# Fitting a minibinder to an archaeal glycosyltransferase domain

A lysine stands on one of this target's helices, offering a binder both a positive charge and a long hydrocarbon stem to lean on. Around it lies our site, a patch of helices and loops on a Thermoprotei protein that contains a glycosyl transferase family 28 C-terminal domain.

The target sequence: MVGPVYEKAEHKPYKGGYVLFTMGTYGYKELFDQVVKLGLEKAVVQTGKVDPEPYRKARPGWVFFDFDPDIGKWIAGADVVVTHPGVTALSAALAYGKPVVIVHNPRWALAGTREDARMLAEKLNGVFLEEMDPPGIMSAIREAESRPPPRYPDGAENIAKLILSYAQEH

The starting binder, 66 residues long: MREMLAYMLGHAERMYERFGDDPRFREDFREFRRAFEKALETGSREAFEKVLDLFIKLVDEAARLR

That lysine is Lys123. The binder's third helix lies against it and reaches target Asp116, Met119 and Arg151, while its first helix covers target Gly86, Val87, Leu90 and Ser91. Each candidate mutates the current lead, the best binder so far, and is compared with it. Every structure and outcome here comes from prediction rather than experiment.

## 1. Is binding better after Tyr7Trp, or not?

Tyr7, on the binder's first helix, rests against target Val87, Leu90 and Ser91. The prediction is better, yes, and Trp7 is carried forward. The binder shifts but the new ring keeps the same partners, so its broader face probably covers this largely nonpolar patch more fully.

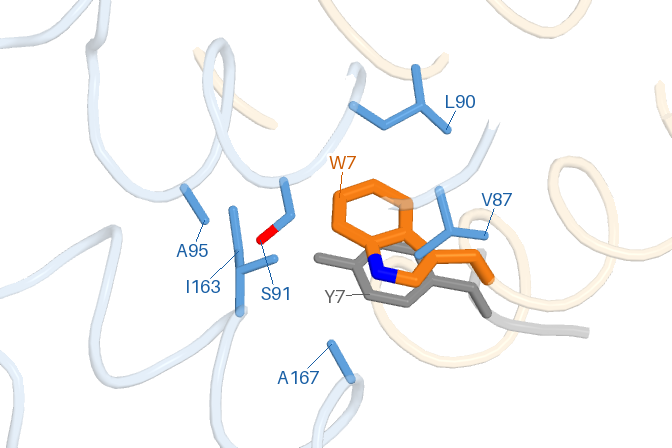
Tyr7Trp near Val87, Leu90 and Ser91, with the old side chain gray, the new one orange and target residues blue. Dashes in these pictures mark polar contacts in a single prediction; the text goes by what most predictions agree on, which may be fewer bonds.

## 2. Should we worry that Arg66Gln might hurt binding?

Arg66 ends the binder in a loop, grazing target Pro153 and Gly155. Yes, binding is predicted to worsen. Gln66 settles on target Asn158 and Ile159, and binder Arg18 reaches target Leu162, but these added contacts don't explain the decline.

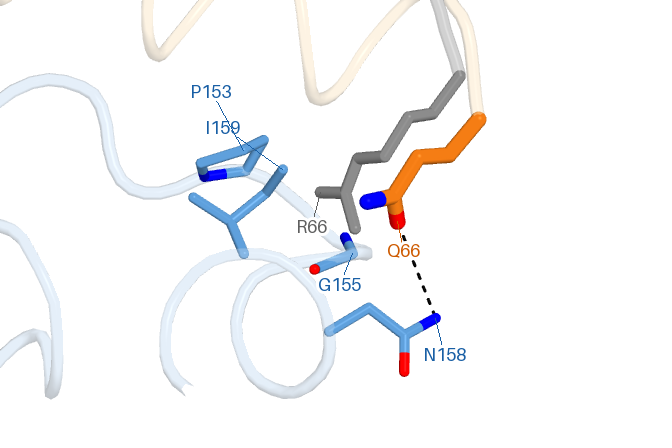
Arg66Gln with target Pro153, Gly155, Asn158 and Ile159.

## 3. Would Glu17Val with Asp53Glu make the binder worse or better?

Glu17, on helix 1, brushes target Tyr166, while Asp53, on helix 3, forms a salt bridge with target Lys123. Worse, the prediction says. Val17 finds no steady partner, Glu53 keeps the bridge, and the binder moves, bringing its Arg45 against target Met119. Either mutation could be responsible.

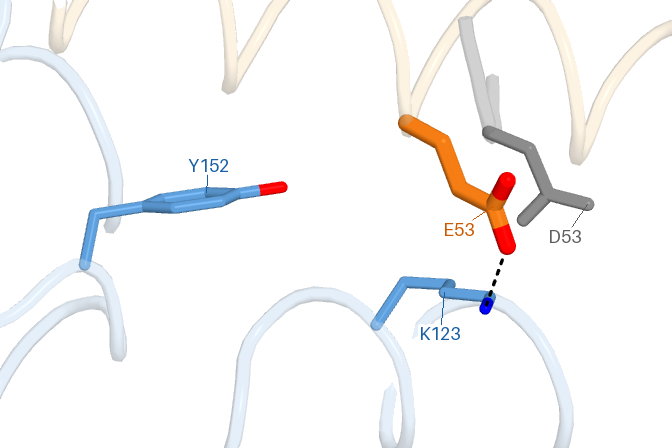
Asp53Glu with target Lys123 and Tyr152.

## 4. Does Met4Phe with Phe48Ile improve binding, or not?

Met4, on helix 1, lies over target Gly86, Val87 and Leu90; Phe48, on helix 3, meets target Met119. It does not: predicted binding is far worse, with no reliable placement of the binder. A rigid ring may fit poorly where flexible methionine sat, or isoleucine may fall short of Met119.

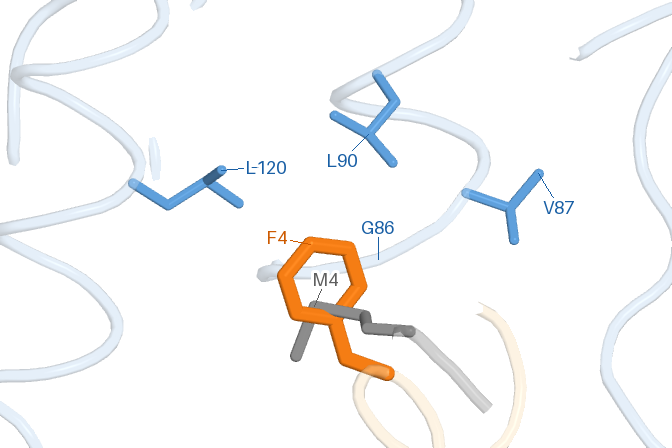
Met4Phe with target Gly86, Val87 and Leu90.

## 5. Is there reason to fear His11Tyr with Val59Arg?

His11, on helix 1, only skims target Leu162 and Ile163, and Val59, on helix 3, skims target Ile159. No, predicted binding is far better, and both mutations join the lead.

In a shifted pose, Tyr11 rests on target Ala95. Arg59 lies along target Leu94 and hydrogen-bonds to the backbone of Leu94 and Pro150, a job that suits arginine's reach and multiple donors. Binder Arg45, Ile56 and Lys57 also pick up target Met119, Arg151 and Tyr152, respectively. The new anchoring plausibly helps, though neither mutation can claim the gain alone.

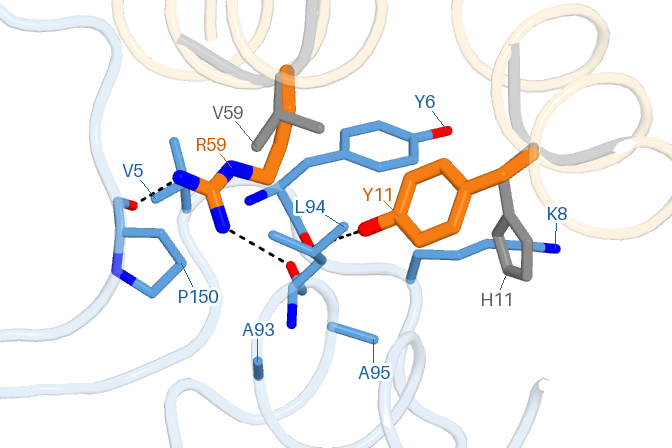
His11Tyr and Val59Arg near target Leu94, Ala95 and Pro150, with the old binder laid onto the new pose.

## 6. Would Asp60Gln weaken binding or strengthen it?

Asp60, on helix 3, sits against target Arg151 and hydrogen-bonds to the backbone of target Tyr152. It is expected to weaken it. Gln60 keeps that bond but leaves Arg151 for Tyr152. As the binder shifts, its Arg59 loses the bond to target Pro150 and its Arg45 leaves target Glu115. A short, negative side chain may hold this spot better beside the positive Arg151.

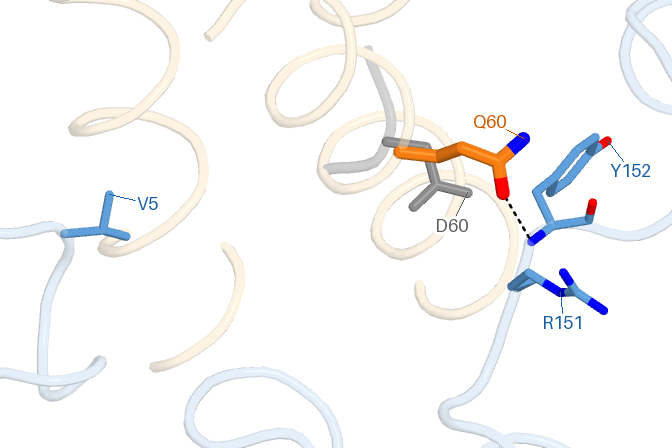
Asp60Gln with target Arg151 and Tyr152.

## 7. Is the binder better after Tyr11Phe, or not?

Tyr11 contacts target Ala95, and this mutation removes only its hydroxyl. Not better; the prediction is worse. The binder repositions, with Phe11 on target Ile163 and binder Arg14 reaching target Tyr166 and Glu169. Binder Arg45 loses target Thr113 and Glu115, and binder Ile56 loses target Arg151. The hydroxyl seems to help select the lead's pose.

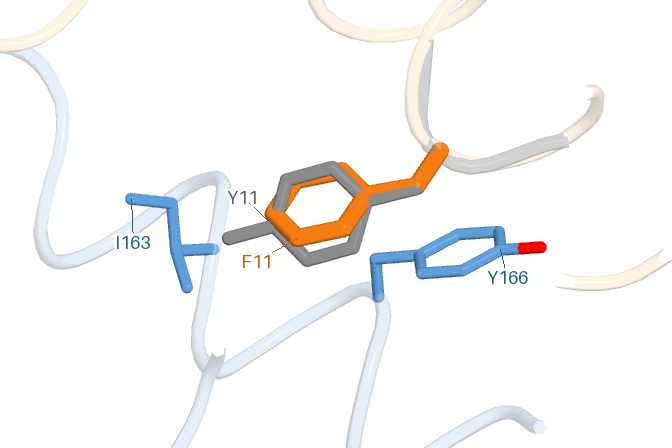
Tyr11Phe near target Ile163 and Tyr166, with the old binder laid onto the new pose.

## 8. Should Asp53Tyr worry us?

Asp53 still pairs with target Lys123. Yes, predicted binding is far worse, and no dependable pose emerges. Tyrosine cannot make the salt bridge, and its bulk may be hard to accommodate.

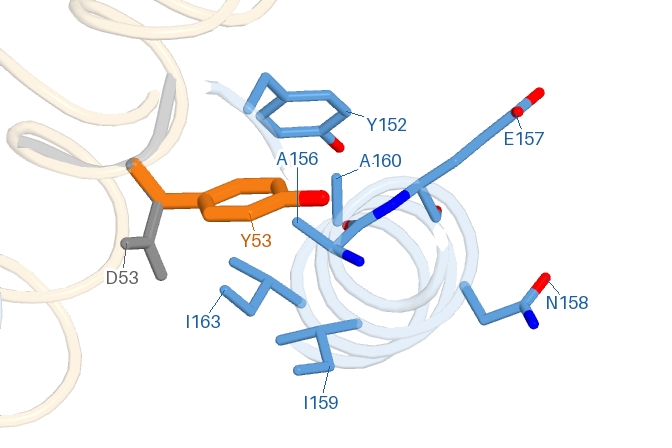
Asp53Tyr laid onto the earlier pose, with target Tyr152, Asn158 and Ile159.

## 9. Would Met4Asp with Lys57Ile be worse for binding or better?

Met4 covers target Gly86 and Leu90, and Lys57, on helix 3, leans on target Tyr152. Much worse, by prediction, leaving the binder's position uncertain. Putting a charge against a nonpolar patch is a likely cost, although Ile57 may contribute.

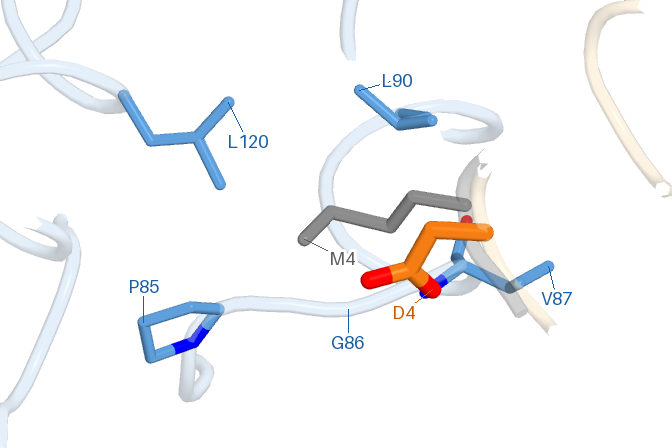
Met4Asp laid onto the earlier pose, with target Gly86, Val87 and Leu90.

## 10. Is binding better with Glu31Leu and Phe48Ile, or not?

Glu31, on helix 2, has no steady target contact, while Phe48 presses on target Met119. It is not; the computed result is far worse. Leu31 also stays clear of the target, and Ile48 hardly reaches Met119. Both candidates carrying Ile48 fare badly, which suggests the ring matters, though neither isolates it.

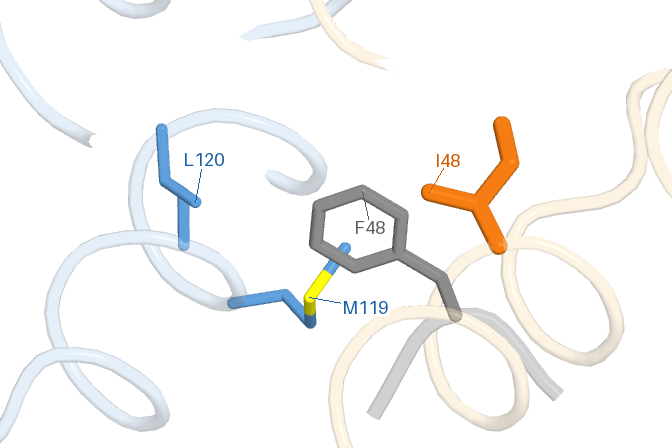
Phe48Ile with target Met119 and Leu120.

## 11. Might Arg14Gln with Leu52Ala wreck binding?

Arg14, on helix 1, touches target Lys8 despite their like charges, and Leu52, on helix 3, lies against target Lys123. Yes, binding is predicted to worsen sharply, with no trustworthy pose. Glutamine should ease the repulsion, so lost packing from the tiny alanine is the likelier, though unproven, cause.

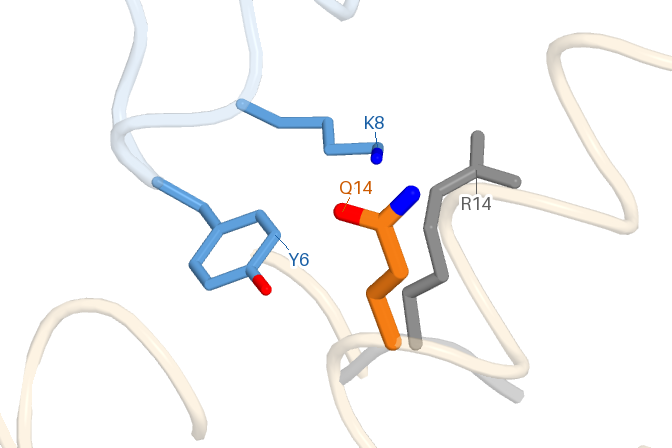
Arg14Gln laid onto the earlier pose, with target Tyr6 and Lys8.

## 12. Would Arg45His make things worse or better?

Arg45, on helix 3, hydrogen-bonds to target Thr113, touches Glu115 and Met119, and forms a salt bridge with Asp116. Far worse, in the model. His45 keeps only Asp116, through a hydrogen bond, and the displaced binder loses its Ile56 and Lys57 contacts with the target's Arg151–Tyr152 loop. Shorter and mostly neutral, histidine apparently cannot span the same partners.

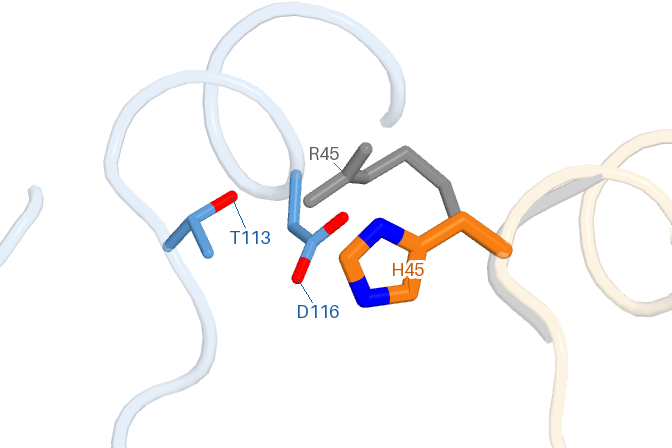
Arg45His with target Thr113 and Asp116, the old binder laid onto the new pose.

## 13. Does Met8Trp with Arg45Ser help, or not?

Met8, on helix 1, contacts target Leu90, and Arg45 holds target Thr113 and Asp116. It doesn't: predicted binding falls steeply, and the pose is unresolved. Serine lacks arginine's length and charge, and tryptophan might also crowd Leu90.

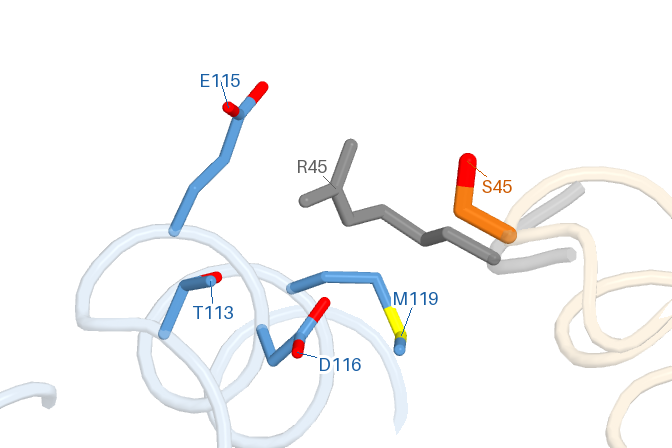
Arg45Ser laid onto the earlier pose, with target Thr113, Asp116 and Met119.

## 14. Should we be concerned about Met4Asn?

Met4, which covers target Gly86 and Leu90, changes alone this time. Yes, binding is expected to be far worse, with no convincing pose. Even a neutral polar residue fares badly here. Together with the phenylalanine and aspartate candidates, this suggests a need for a side chain both greasy and flexible.

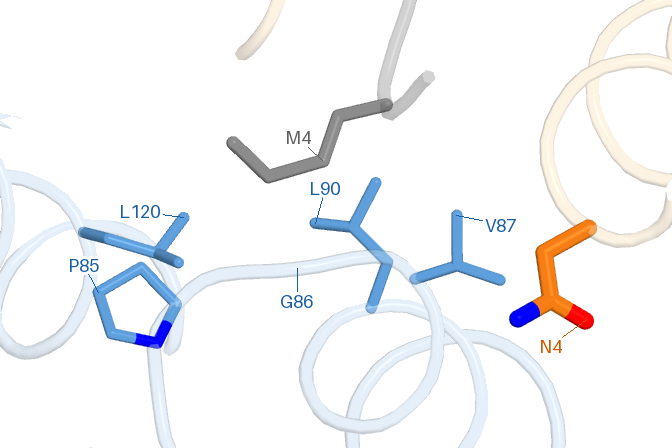
Met4Asn laid onto the earlier pose, with target Gly86, Val87 and Leu90.

## 15. Would Glu3Phe with Arg45Gln hinder binding or help it?

Glu3, on helix 1, grazes target Val87, while Arg45 bridges to target Asp116. It is predicted to hinder it greatly, and the binder finds no clear position. Phe3 may share the blame, but every replacement of Arg45 so far gives up its full positive charge and fares badly.

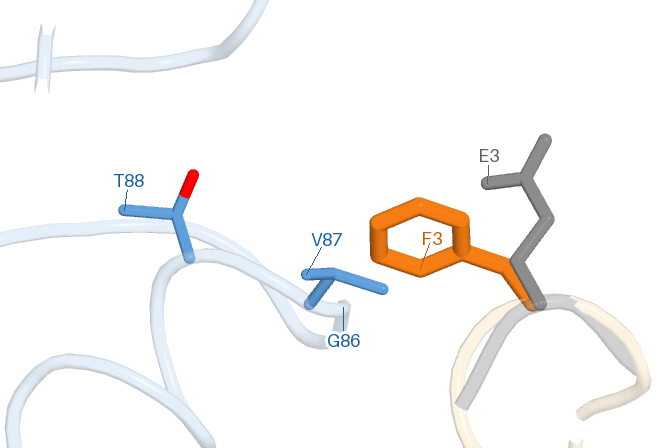
Glu3Phe laid onto the earlier pose, with target Gly86, Val87 and Thr88.

## 16. Is binding better after Phe55Ile, or not?

Phe55, on helix 3, sits against target Leu94. Better, yes, according to the prediction, and Ile55 enters the lead. It scarcely touches Leu94, and binder Ile56 loses that contact too. However, binder Tyr11 now hydrogen-bonds to the Leu94 backbone, and binder Leu52 gains target Met119 and Leu120. The smaller side chain may let its neighbors settle closer.

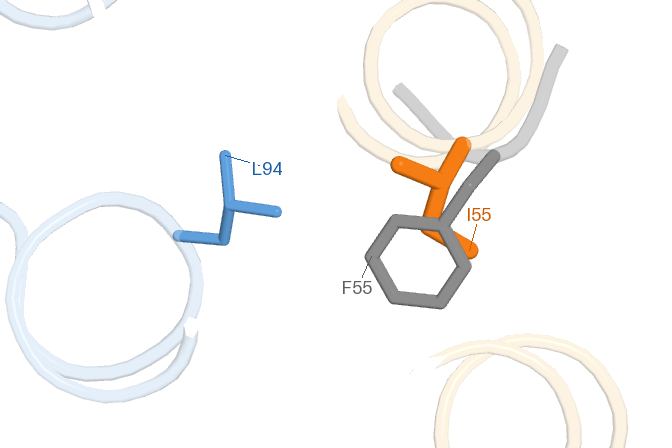
Phe55Ile with target Leu94.

## 17. Should we worry about Asp53Ser?

Asp53 supplies the salt bridge to target Lys123. Yes, binding is predicted to worsen. Ser53 touches target Tyr152 instead, and binder Asp60 slips off target Arg151. As with tyrosine, losing the charge pair is a plausible cost.

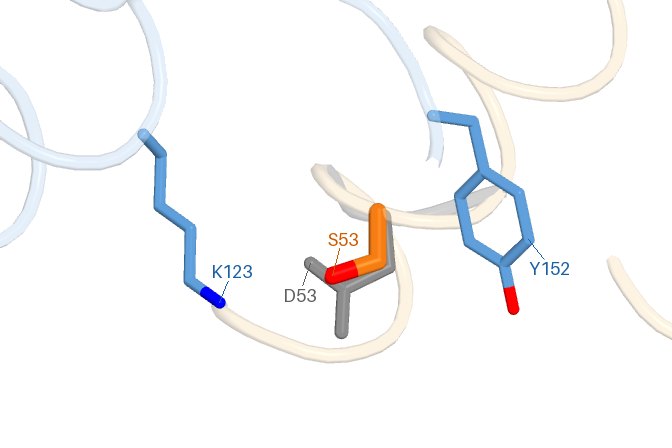
Asp53Ser with target Lys123 and Tyr152.

## 18. Would Arg18Tyr leave the binder worse or better?

Arg18, on helix 1, forms a salt bridge with target Glu7. Worse, the model says. Tyr18 makes no lasting target contact, so the mutation appears to surrender a charge pair for nothing in return.

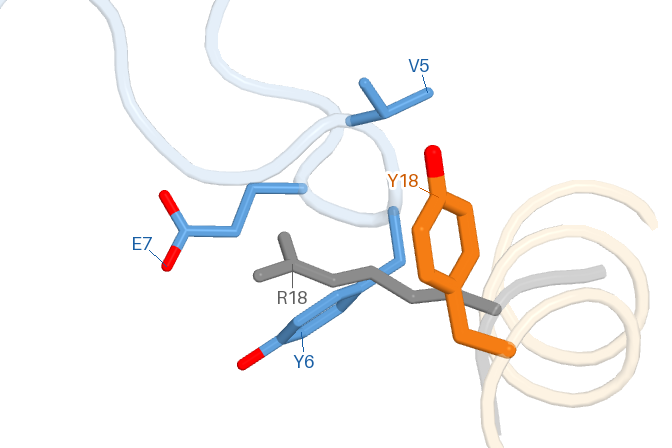
Arg18Tyr with target Val5, Tyr6 and Glu7.

## What this target wants

The best design is candidate 16, carrying Tyr7Trp, His11Tyr, Phe55Ile and Val59Arg. It is predicted to bind far better than the start, with a confidently modelled interface.

Its sequence: MREMLAWMLGYAERMYERFGDDPRFREDFREFRRAFEKALETGSREAFEKVLDLIIKLRDEAARLR

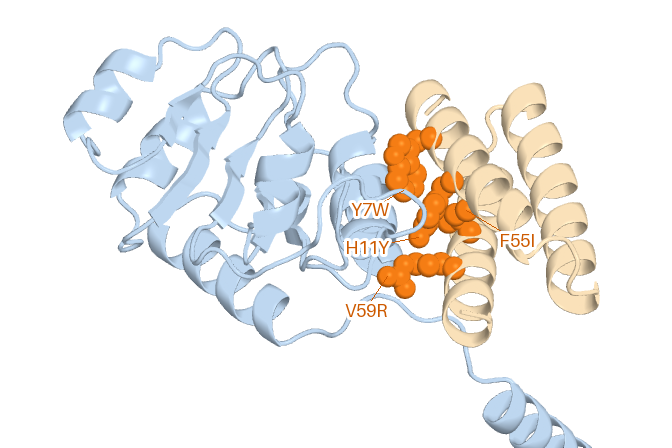
The final complex, with the target pale blue, the binder pale orange and the changed side chains as orange spheres.

On helix 1, the predictions favor flexible, nonpolar Met4 over target Gly86 and Leu90, and a broad Trp7 across target Val87, Leu90, Ser91, Leu94 and Ala95. They also favor Tyr11, whose hydroxyl can bond to the target's Leu94 backbone, and a positive Arg18 facing target Glu7.

On helix 3, they favor a long, positive Arg45 for target Thr113 and Asp116, Asp53 for target Lys123, and Asp60 beside target Arg151. Position 55 does better with isoleucine than with a ring. Evidence from paired mutations also supports Arg59 at the target's Leu94 backbone, and substantial hydrophobic side chains, Phe48 and Leu52, around target Met119.

The changes to avoid, by these predictions, are polar residues at binder position 4, loss of the hydroxyl at 11, and loss of charge at 18, 45, 53, 60 or 66.